The target is a UBP-type zinc finger domain-containing protein from Actinomycetes, or possibly one domain of it.

Target sequence: MAAAVSPNGSAPRCDHLDGLSPVPPRSDGCHSCQELGAGWVALLVCESCGWVACSDDSPNQHAKAHYEETDHPIARALEQGTRPRWCYVHRRPV

Starting antibody Fv: VH: QVQLVQSGAEVRKPGASVTVSCKTSGYTFTKYYIVWVRQAPGQGLEWMGVINPDYGNAYFAQKFKGRVTLTRDTSTSTVFMELSSLRSDDTAIYYCARNVKFHHGGISFNILDFWGQGTLVTVSS VL: DIVMTQSPLSLPVTPGEAASISCRSSQSLLYGDGINFLDWYLQKPGQSPQLLIYLASNRFTGVPHRFSGSGSGTEFTLKISRVEAEDVGVYYCMQFATRRTFGQGTKVEIK

The two are predicted to dock like this:
Amino acid sequence: MAAAVSPNGSAPRCDHLDGLSPVPPRSDGCHSCQELGAGWVALLVCESCGWVACSDDSPNQHAKAHYEETDHPIARALEQGTRPRWCYVHRRPV
Amino acid sequence: QVQLVQSGAEVRKPGASVTVSCKTSGYTFTKYYIVWVRQAPGQGLEWMGVINPDYGNAYFAQKFKGRVTLTRDTSTSTVFMELSSLRSDDTAIYYCARNVKFHHGGISFNILDFWGQGTLVTVSS
Amino acid sequence: DIVMTQSPLSLPVTPGEAASISCRSSQSLLYGDGINFLDWYLQKPGQSPQLLIYLASNRFTGVPHRFSGSGSGTEFTLKISRVEAEDVGVYYCMQFATRRTFGQGTKVEIK
């Protein structure tokens, strides 16, 4: 029943952004993919710890696995800087 | 011109180790990962592993884990592949290749764009 | 592991004729917004492999336009519109959605 929200600021506030400080990426590739010799569509950076992992539309979805293992809720695209960010708890851009 | 030049052919007995070098030139050595692939006589290509030459960390196919070591020397822009506990079925041509990050439509992905000439390693009793 | 199956394994051709090589994967290689994690390589006799086509359909730099790649998901095709003598060698498809795996190779030779 969750309503779709507009990126124009009508969405409820995402409080998972509170207390985040800039965190540099810890690598330039997806560590788990590199161990497999696998590719990825895009790389995300965990805003809590800087872990870099492949995006949810990649074959192996290692960024989602990182959230599931750590409960770190916010990720950003490595190549784009800051926006849009993704909240795994709210399952939407933030 | 980007080049990857490998060391010469090697002959070893079973149980020994071998090291193959891959000297790179024509690009910034630490910018691209180096992949290792082998080809047994009359067989297809088989991926072995990859090294990040900036930090020296490496990742391996499960088949080779524990027997292959990848290292590098940044002062000579050279990657080294050591295969230990050799068996006769390790007889193959071993290739290094440059793993290049591309961007296409906002997507980052990797290809193997330049390959070394190959190094024949023969393991015979 | 994703298994890559090529056909035919041997392809004798007459110069000037078209050639077609098929590659099938055991699972879909299509991810993201239309990205197929599939490359094609040519290994000419006595040479190291060289990249021909990346992401199923993009010609790599310097690859002649007679080479084209197509397909999506689990089925892919490499075509050579008019085979030349220099095109002889073994053609491999390779997937990199999971750990890299190669097809068995298709040996193209002049008959």

The site includes the target's helical residues Gln34 to Leu36, the loop from Gly37 to Val41, and another loop from Asp57 to Asn60. Antibody residues are numbered sequentially along each chain. All structures and binding changes here are computational predictions, unconfirmed by measurement. Each mutant is built from and compared with the current lead, initially the starting antibody.

## Mutant 1

How does heavy-chain N110M look for binding? Unremarkable, with predicted binding about unchanged. Asn110, in CDR-H3, only grazes the target's Trp40, and methionine finds no steady contact. Little is lost or gained, and the lead stays.

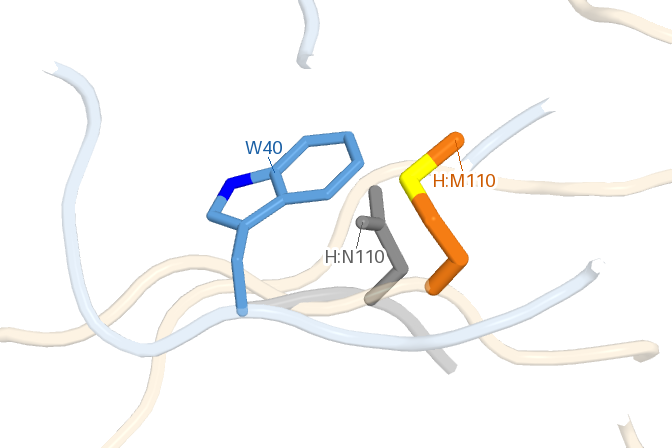
Heavy-chain N110M near target Trp40, with the old side chain gray, the new one orange and target residues blue. Dashes in these pictures mark polar contacts in a single prediction; the text counts only contacts that most of the models share.

## Mutant 2

Would you keep the light-chain G32Y mutant or drop it? Drop it; predicted binding suffers. Gly32, in CDR-L1, forms a backbone-to-backbone hydrogen bond with the target's Asp57. Tyrosine packs against target Val41 and Asp57 but loses that bond. Glycine's flexibility and small size probably allow a close approach that the ring prevents.

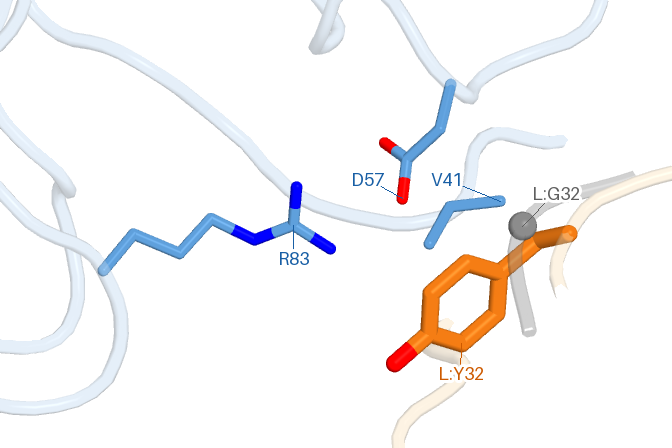
Light-chain G32Y with target Val41, Asp57 and Arg83.

## Mutant 3

Do heavy-chain Y59D, I107V and S108R, with light-chain A97G, reduce affinity? Yes, predicted affinity falls sharply, and no reliable pose emerges.

In the lead, heavy-chain Tyr59 (CDR-H2) hydrogen-bonds to target His31 and lies against Gln34 and Glu35. In CDR-H3, Ile107 packs against target Val41, while Ser108 brushes the surface. Light-chain Ala97 (CDR-L3) rests on target Pro59. Trimming nonpolar contacts and placing aspartate near Glu35 could both hurt, but no single mutation can be blamed.

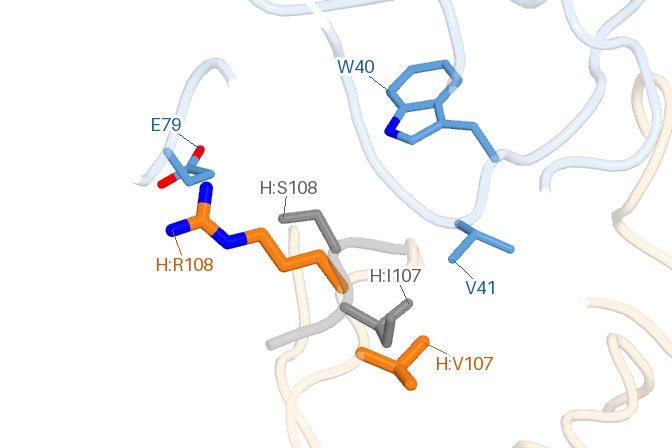
Heavy-chain S108R and I107V, overlaid on the lead's pose, with target Trp40, Val41 and Glu79.

## Mutant 4

True or false: light-chain F96H with R99E strengthens binding. False; predicted binding gets weaker. Both positions lie in CDR-L3. His96 keeps phenylalanine's backbone hydrogen bond to target Gly39 but not its packing. Glu99 hardly reaches target Leu36, which arginine both packed against and bonded through its backbone.

Heavy-chain Trp47 also loses contact with target Leu36 and Gly37. This looser fit may outweigh gains elsewhere, including a hydrogen bond from heavy-chain Tyr59 to target Glu35.

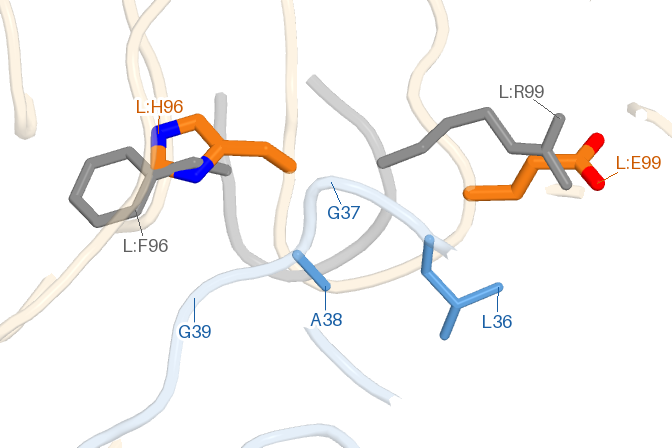
Light-chain F96H and R99E with target Leu36, Gly37, Ala38 and Gly39.

## Mutant 5

How does heavy-chain Y33I with light-chain G32L look for binding? Very poor; predicted binding deteriorates greatly, leaving no dependable pose. Tyr33, in CDR-H1, hydrogen-bonds to target Asp28 and Gln34, which isoleucine's side chain cannot do. Leucine may disturb Gly32's backbone bond to target Asp57, as tyrosine did. Either loss, or both, could be responsible.

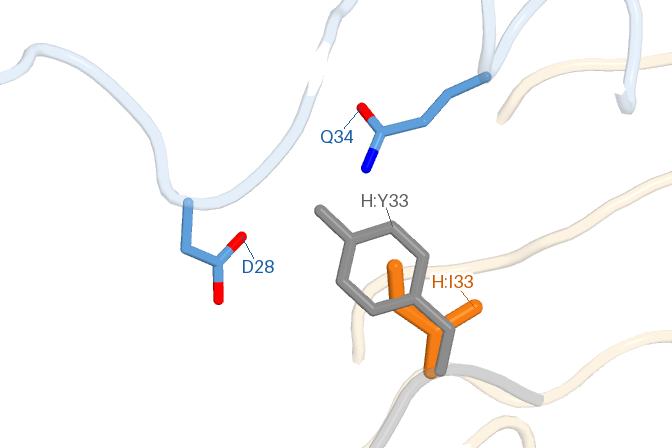
Heavy-chain Y33I, overlaid on the lead's pose, with target Asp28 and Gln34.

## Mutant 6

Would you keep or drop light-chain R99S? Keep it; predicted binding improves, making this the current lead. Serine still packs against target Leu36, although arginine's backbone hydrogen bond is gone, and heavy-chain Tyr59 gains packing against target His31. These contacts do not clearly explain the gain, but a small, neutral side chain may sit more easily beside the leucine.

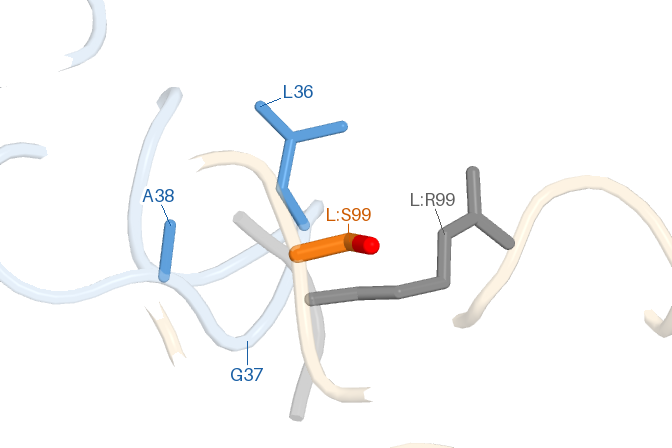
Light-chain R99S with target Leu36, Gly37 and Ala38.

## Mutant 7

Do light-chain A56V and T98H reduce affinity? Yes, affinity is predicted to decrease. Position 56, in CDR-L2, makes no lasting target contact as either residue. In CDR-L3, Thr98 skims the target, whereas histidine packs against its Pro59. That apparent gain leaves the decline unexplained, and neither mutation is carried forward.

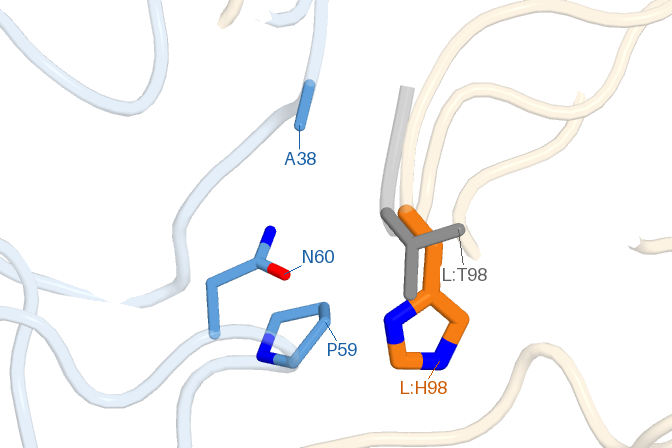
Light-chain T98H with target Ala38, Pro59 and Asn60.

## Mutant 8

True or false: light-chain F96H alone strengthens binding. False; predicted binding gets much weaker. The backbone hydrogen bond to target Gly39 survives, but the packing against it disappears. In this lead, the smaller, more polar ring may fill the space less well, though that seems a modest change for so large a drop.

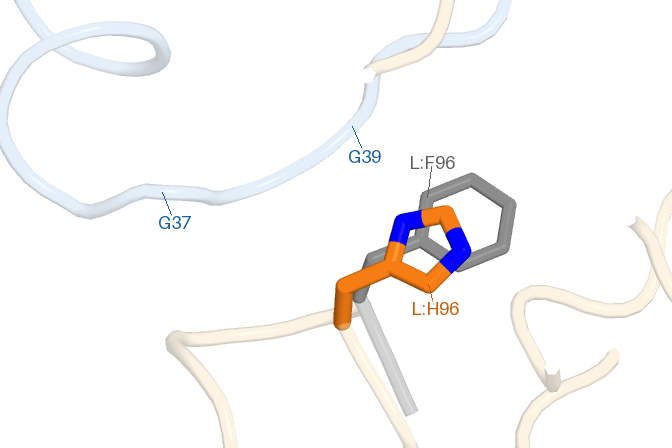
Light-chain F96H with target Gly37 and Gly39.

## Mutant 9

How do heavy-chain N99I and H103S, with light-chain S99E and R100Q, look for binding? Poor; predicted binding deteriorates. In CDR-H3, Ile99 gains a faint contact with target Gly37, and Ser103 gives up one with Glu79. Light-chain Gln100 preserves arginine's packing and hydrogen bond to the backbone of target Gly37.

Light-chain Glu99 again scarcely touches target Leu36. A carboxylate may suit that greasy neighbor badly, but heavy-chain contacts along the target helix also rearrange, so the cause is uncertain.

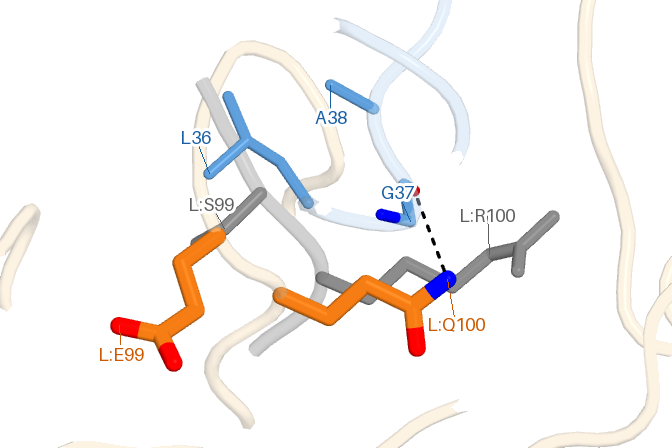
Light-chain R100Q and S99E with target Leu36, Gly37 and Ala38.

## Mutant 10

Would you keep or drop heavy-chain Y59F with light-chain F96H? Drop it; predicted binding suffers badly, with no convincing pose. Phe59 lacks the hydroxyl that lets tyrosine hydrogen-bond to target His31, and His96 presumably again sacrifices packing on target Gly39. Since F96H alone already caused a large predicted loss in this lead, the share due to Y59F is unclear.

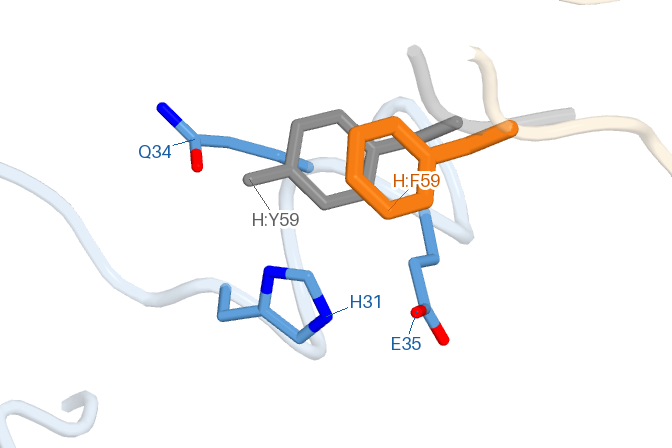
Heavy-chain Y59F with target His31, Gln34 and Glu35.

## Mutant 11

Do heavy-chain Y55R and N110M, with light-chain T98H and R100Q, reduce affinity? No, predicted affinity increases, and all four pass into the current lead.

Heavy-chain Met110 now packs against target Gln34 and Trp40, a plausible setting for a flexible, nonpolar side chain. Light-chain His98 replaces threonine's glancing contacts with packing on target Pro59 and a hydrogen bond to Asn60. Light-chain Gln100 keeps the hold on target Gly37, while position 55, in CDR-H2, has no steady contact before or after.

The heavy chain also shifts: Asn57 bonds to target Glu35, Tyr33 loses its bond to Gln34, and Tyr59 leaves His31 for Leu36. The gain belongs to the combination; N110M alone was neutral in the starting antibody.

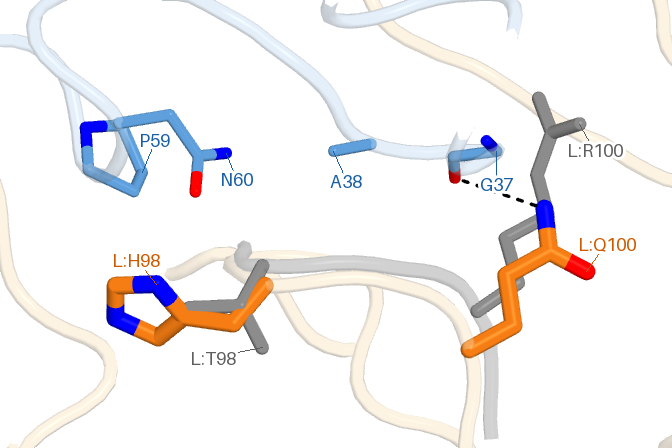
Light-chain T98H and R100Q with target Gly37, Ala38, Pro59 and Asn60.

## Mutant 12

True or false: heavy-chain Y59F with N99I strengthens binding. False; predicted binding gets far weaker. Phe59 packs against target Glu35 instead of Leu36, and Ile99 loses asparagine's slight contact with target Gly37. Such small changes hardly explain the drop. Isoleucine might disturb the base of CDR-H3, but its effect is not isolated.

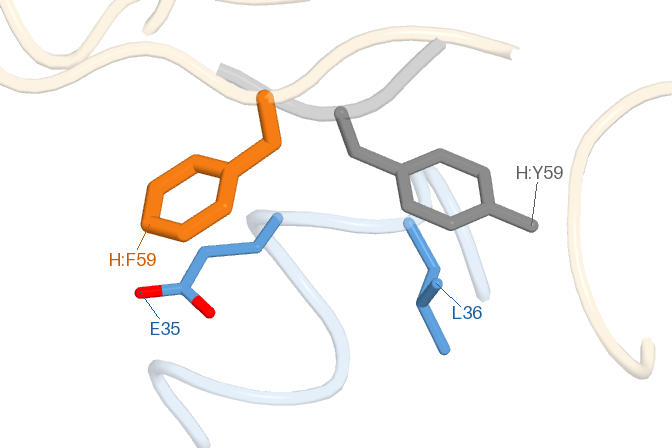
Heavy-chain Y59F with target Glu35 and Leu36.

## Mutant 13

How do light-chain A97H and S99M look for binding? Very poor; predicted binding deteriorates steeply, and no trustworthy pose remains. Ala97 fits against target Pro59 while its backbone bonds to Asn60, and Ser99 lightly touches target Leu36 to Ala38. Both replacements are bulkier, so crowding along CDR-L3 is a reasonable guess.

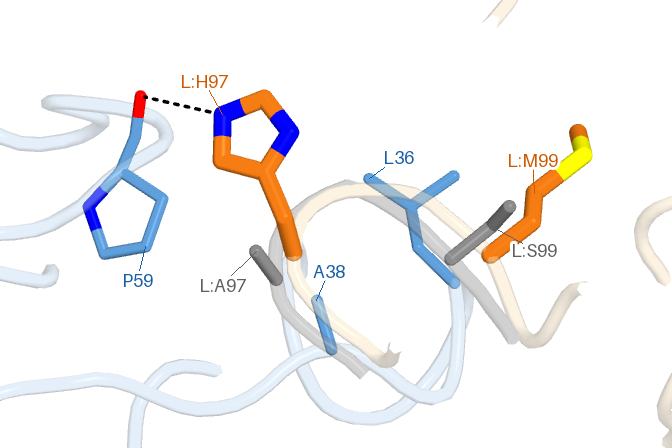
Light-chain A97H and S99M with target Leu36, Ala38 and Pro59.

## Mutant 14

Would you keep or drop heavy-chain M110L with light-chain Y31D? Drop it; predicted binding suffers severely, and the pose becomes uncertain. Branched leucine may not reproduce methionine's fit against target Gln34 and Trp40. In CDR-L1, aspartate removes the ring lying on target Pro59 and brings negative charge near Asp57. Either could account for the loss.

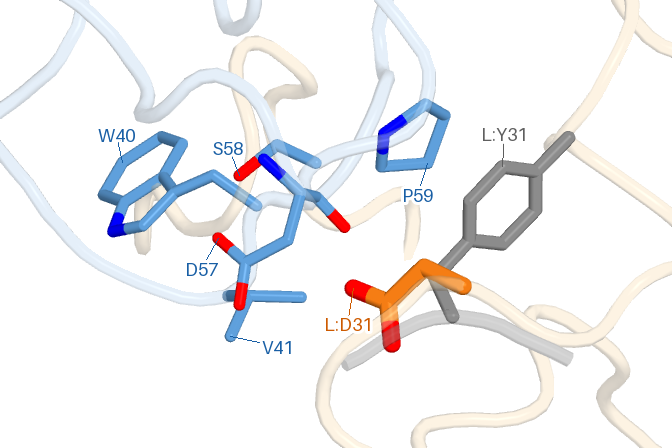
Light-chain Y31D, overlaid on the lead's pose, with target Trp40, Val41, Asp57, Ser58 and Pro59.

## Mutant 15

Do heavy-chain Y59F and light-chain F96H reduce affinity in the current lead? No, predicted affinity increases, and both are kept. Phe59 moves from target Leu36 to Glu35. His96 retains the backbone bond to target Gly39 without the packing, and heavy-chain Asn57 loses its bond to target Glu35.

These contacts do not explain the gain, but the contrast with mutant 10 shows that the same pair depends on its background. Tyr59 had already stopped bonding to target His31 here, so its hydroxyl may have become dispensable.

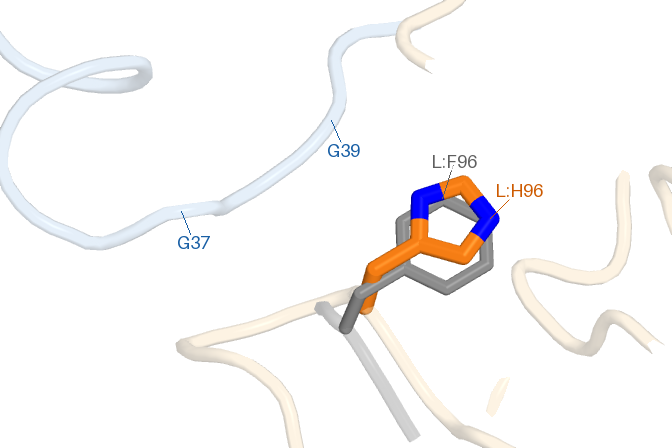
Light-chain F96H with target Gly37 and Gly39.

## What the target wants

Mutant 15 is the best design overall, with a confidently modelled interface and far better predicted binding than the start. It carries heavy-chain Y55R, Y59F and N110M, and light-chain F96H, T98H, R99S and R100Q.

Final sequence: VH: QVQLVQSGAEVRKPGASVTVSCKTSGYTFTKYYIVWVRQAPGQGLEWMGVINPDRGNAFFAQKFKGRVTLTRDTSTSTVFMELSSLRSDDTAIYYCARNVKFHHGGISFMILDFWGQGTLVTVSS VL: DIVMTQSPLSLPVTPGEAASISCRSSQSLLYGDGINFLDWYLQKPGQSPQLLIYLASNRFTGVPHRFSGSGSGTEFTLKISRVEAEDVGVYYCMQHAHSQTFGQGTKVEIK

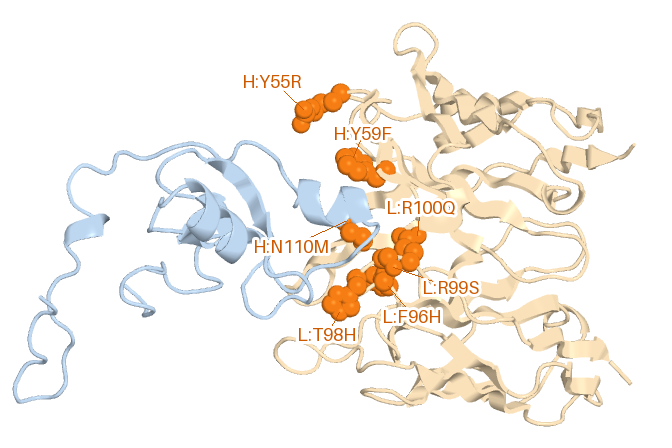
The final complex, with the target pale blue, the antibody pale orange and side chains that differ from the start as orange spheres.

On the heavy chain, the predictions favor aromatic rings against the target helix: Tyr33, now bonded to target His31, and Phe59 beside Glu35. Flexible Met110 covers target Gln34 and Trp40, while Ser108 bonds to Trp40 and Lys101 to the backbone of Asp28.

On the light chain, they favor rings at Tyr31, Phe37 and His98 around target Pro59, with Phe37 also covering Gly39 to Val41. Small residues suit positions 32, 97 and 99. Hydrogen bonds to the target's backbone persist from light-chain Gly32 to Asp57, His96 to Gly39 and Gln100 to Gly37.

The predictions disfavor bulk at light-chain position 32. Less certainly, since these changes came only in combinations, they disfavor bulk at light-chain 97, glutamate or methionine at light-chain 99, isoleucine at heavy-chain 33 or 99, and aspartate in place of a contacting tyrosine. Heavy-chain Phe59 and light-chain His96 are favored only together and with the lead's other mutations, so neither should be assumed to help elsewhere.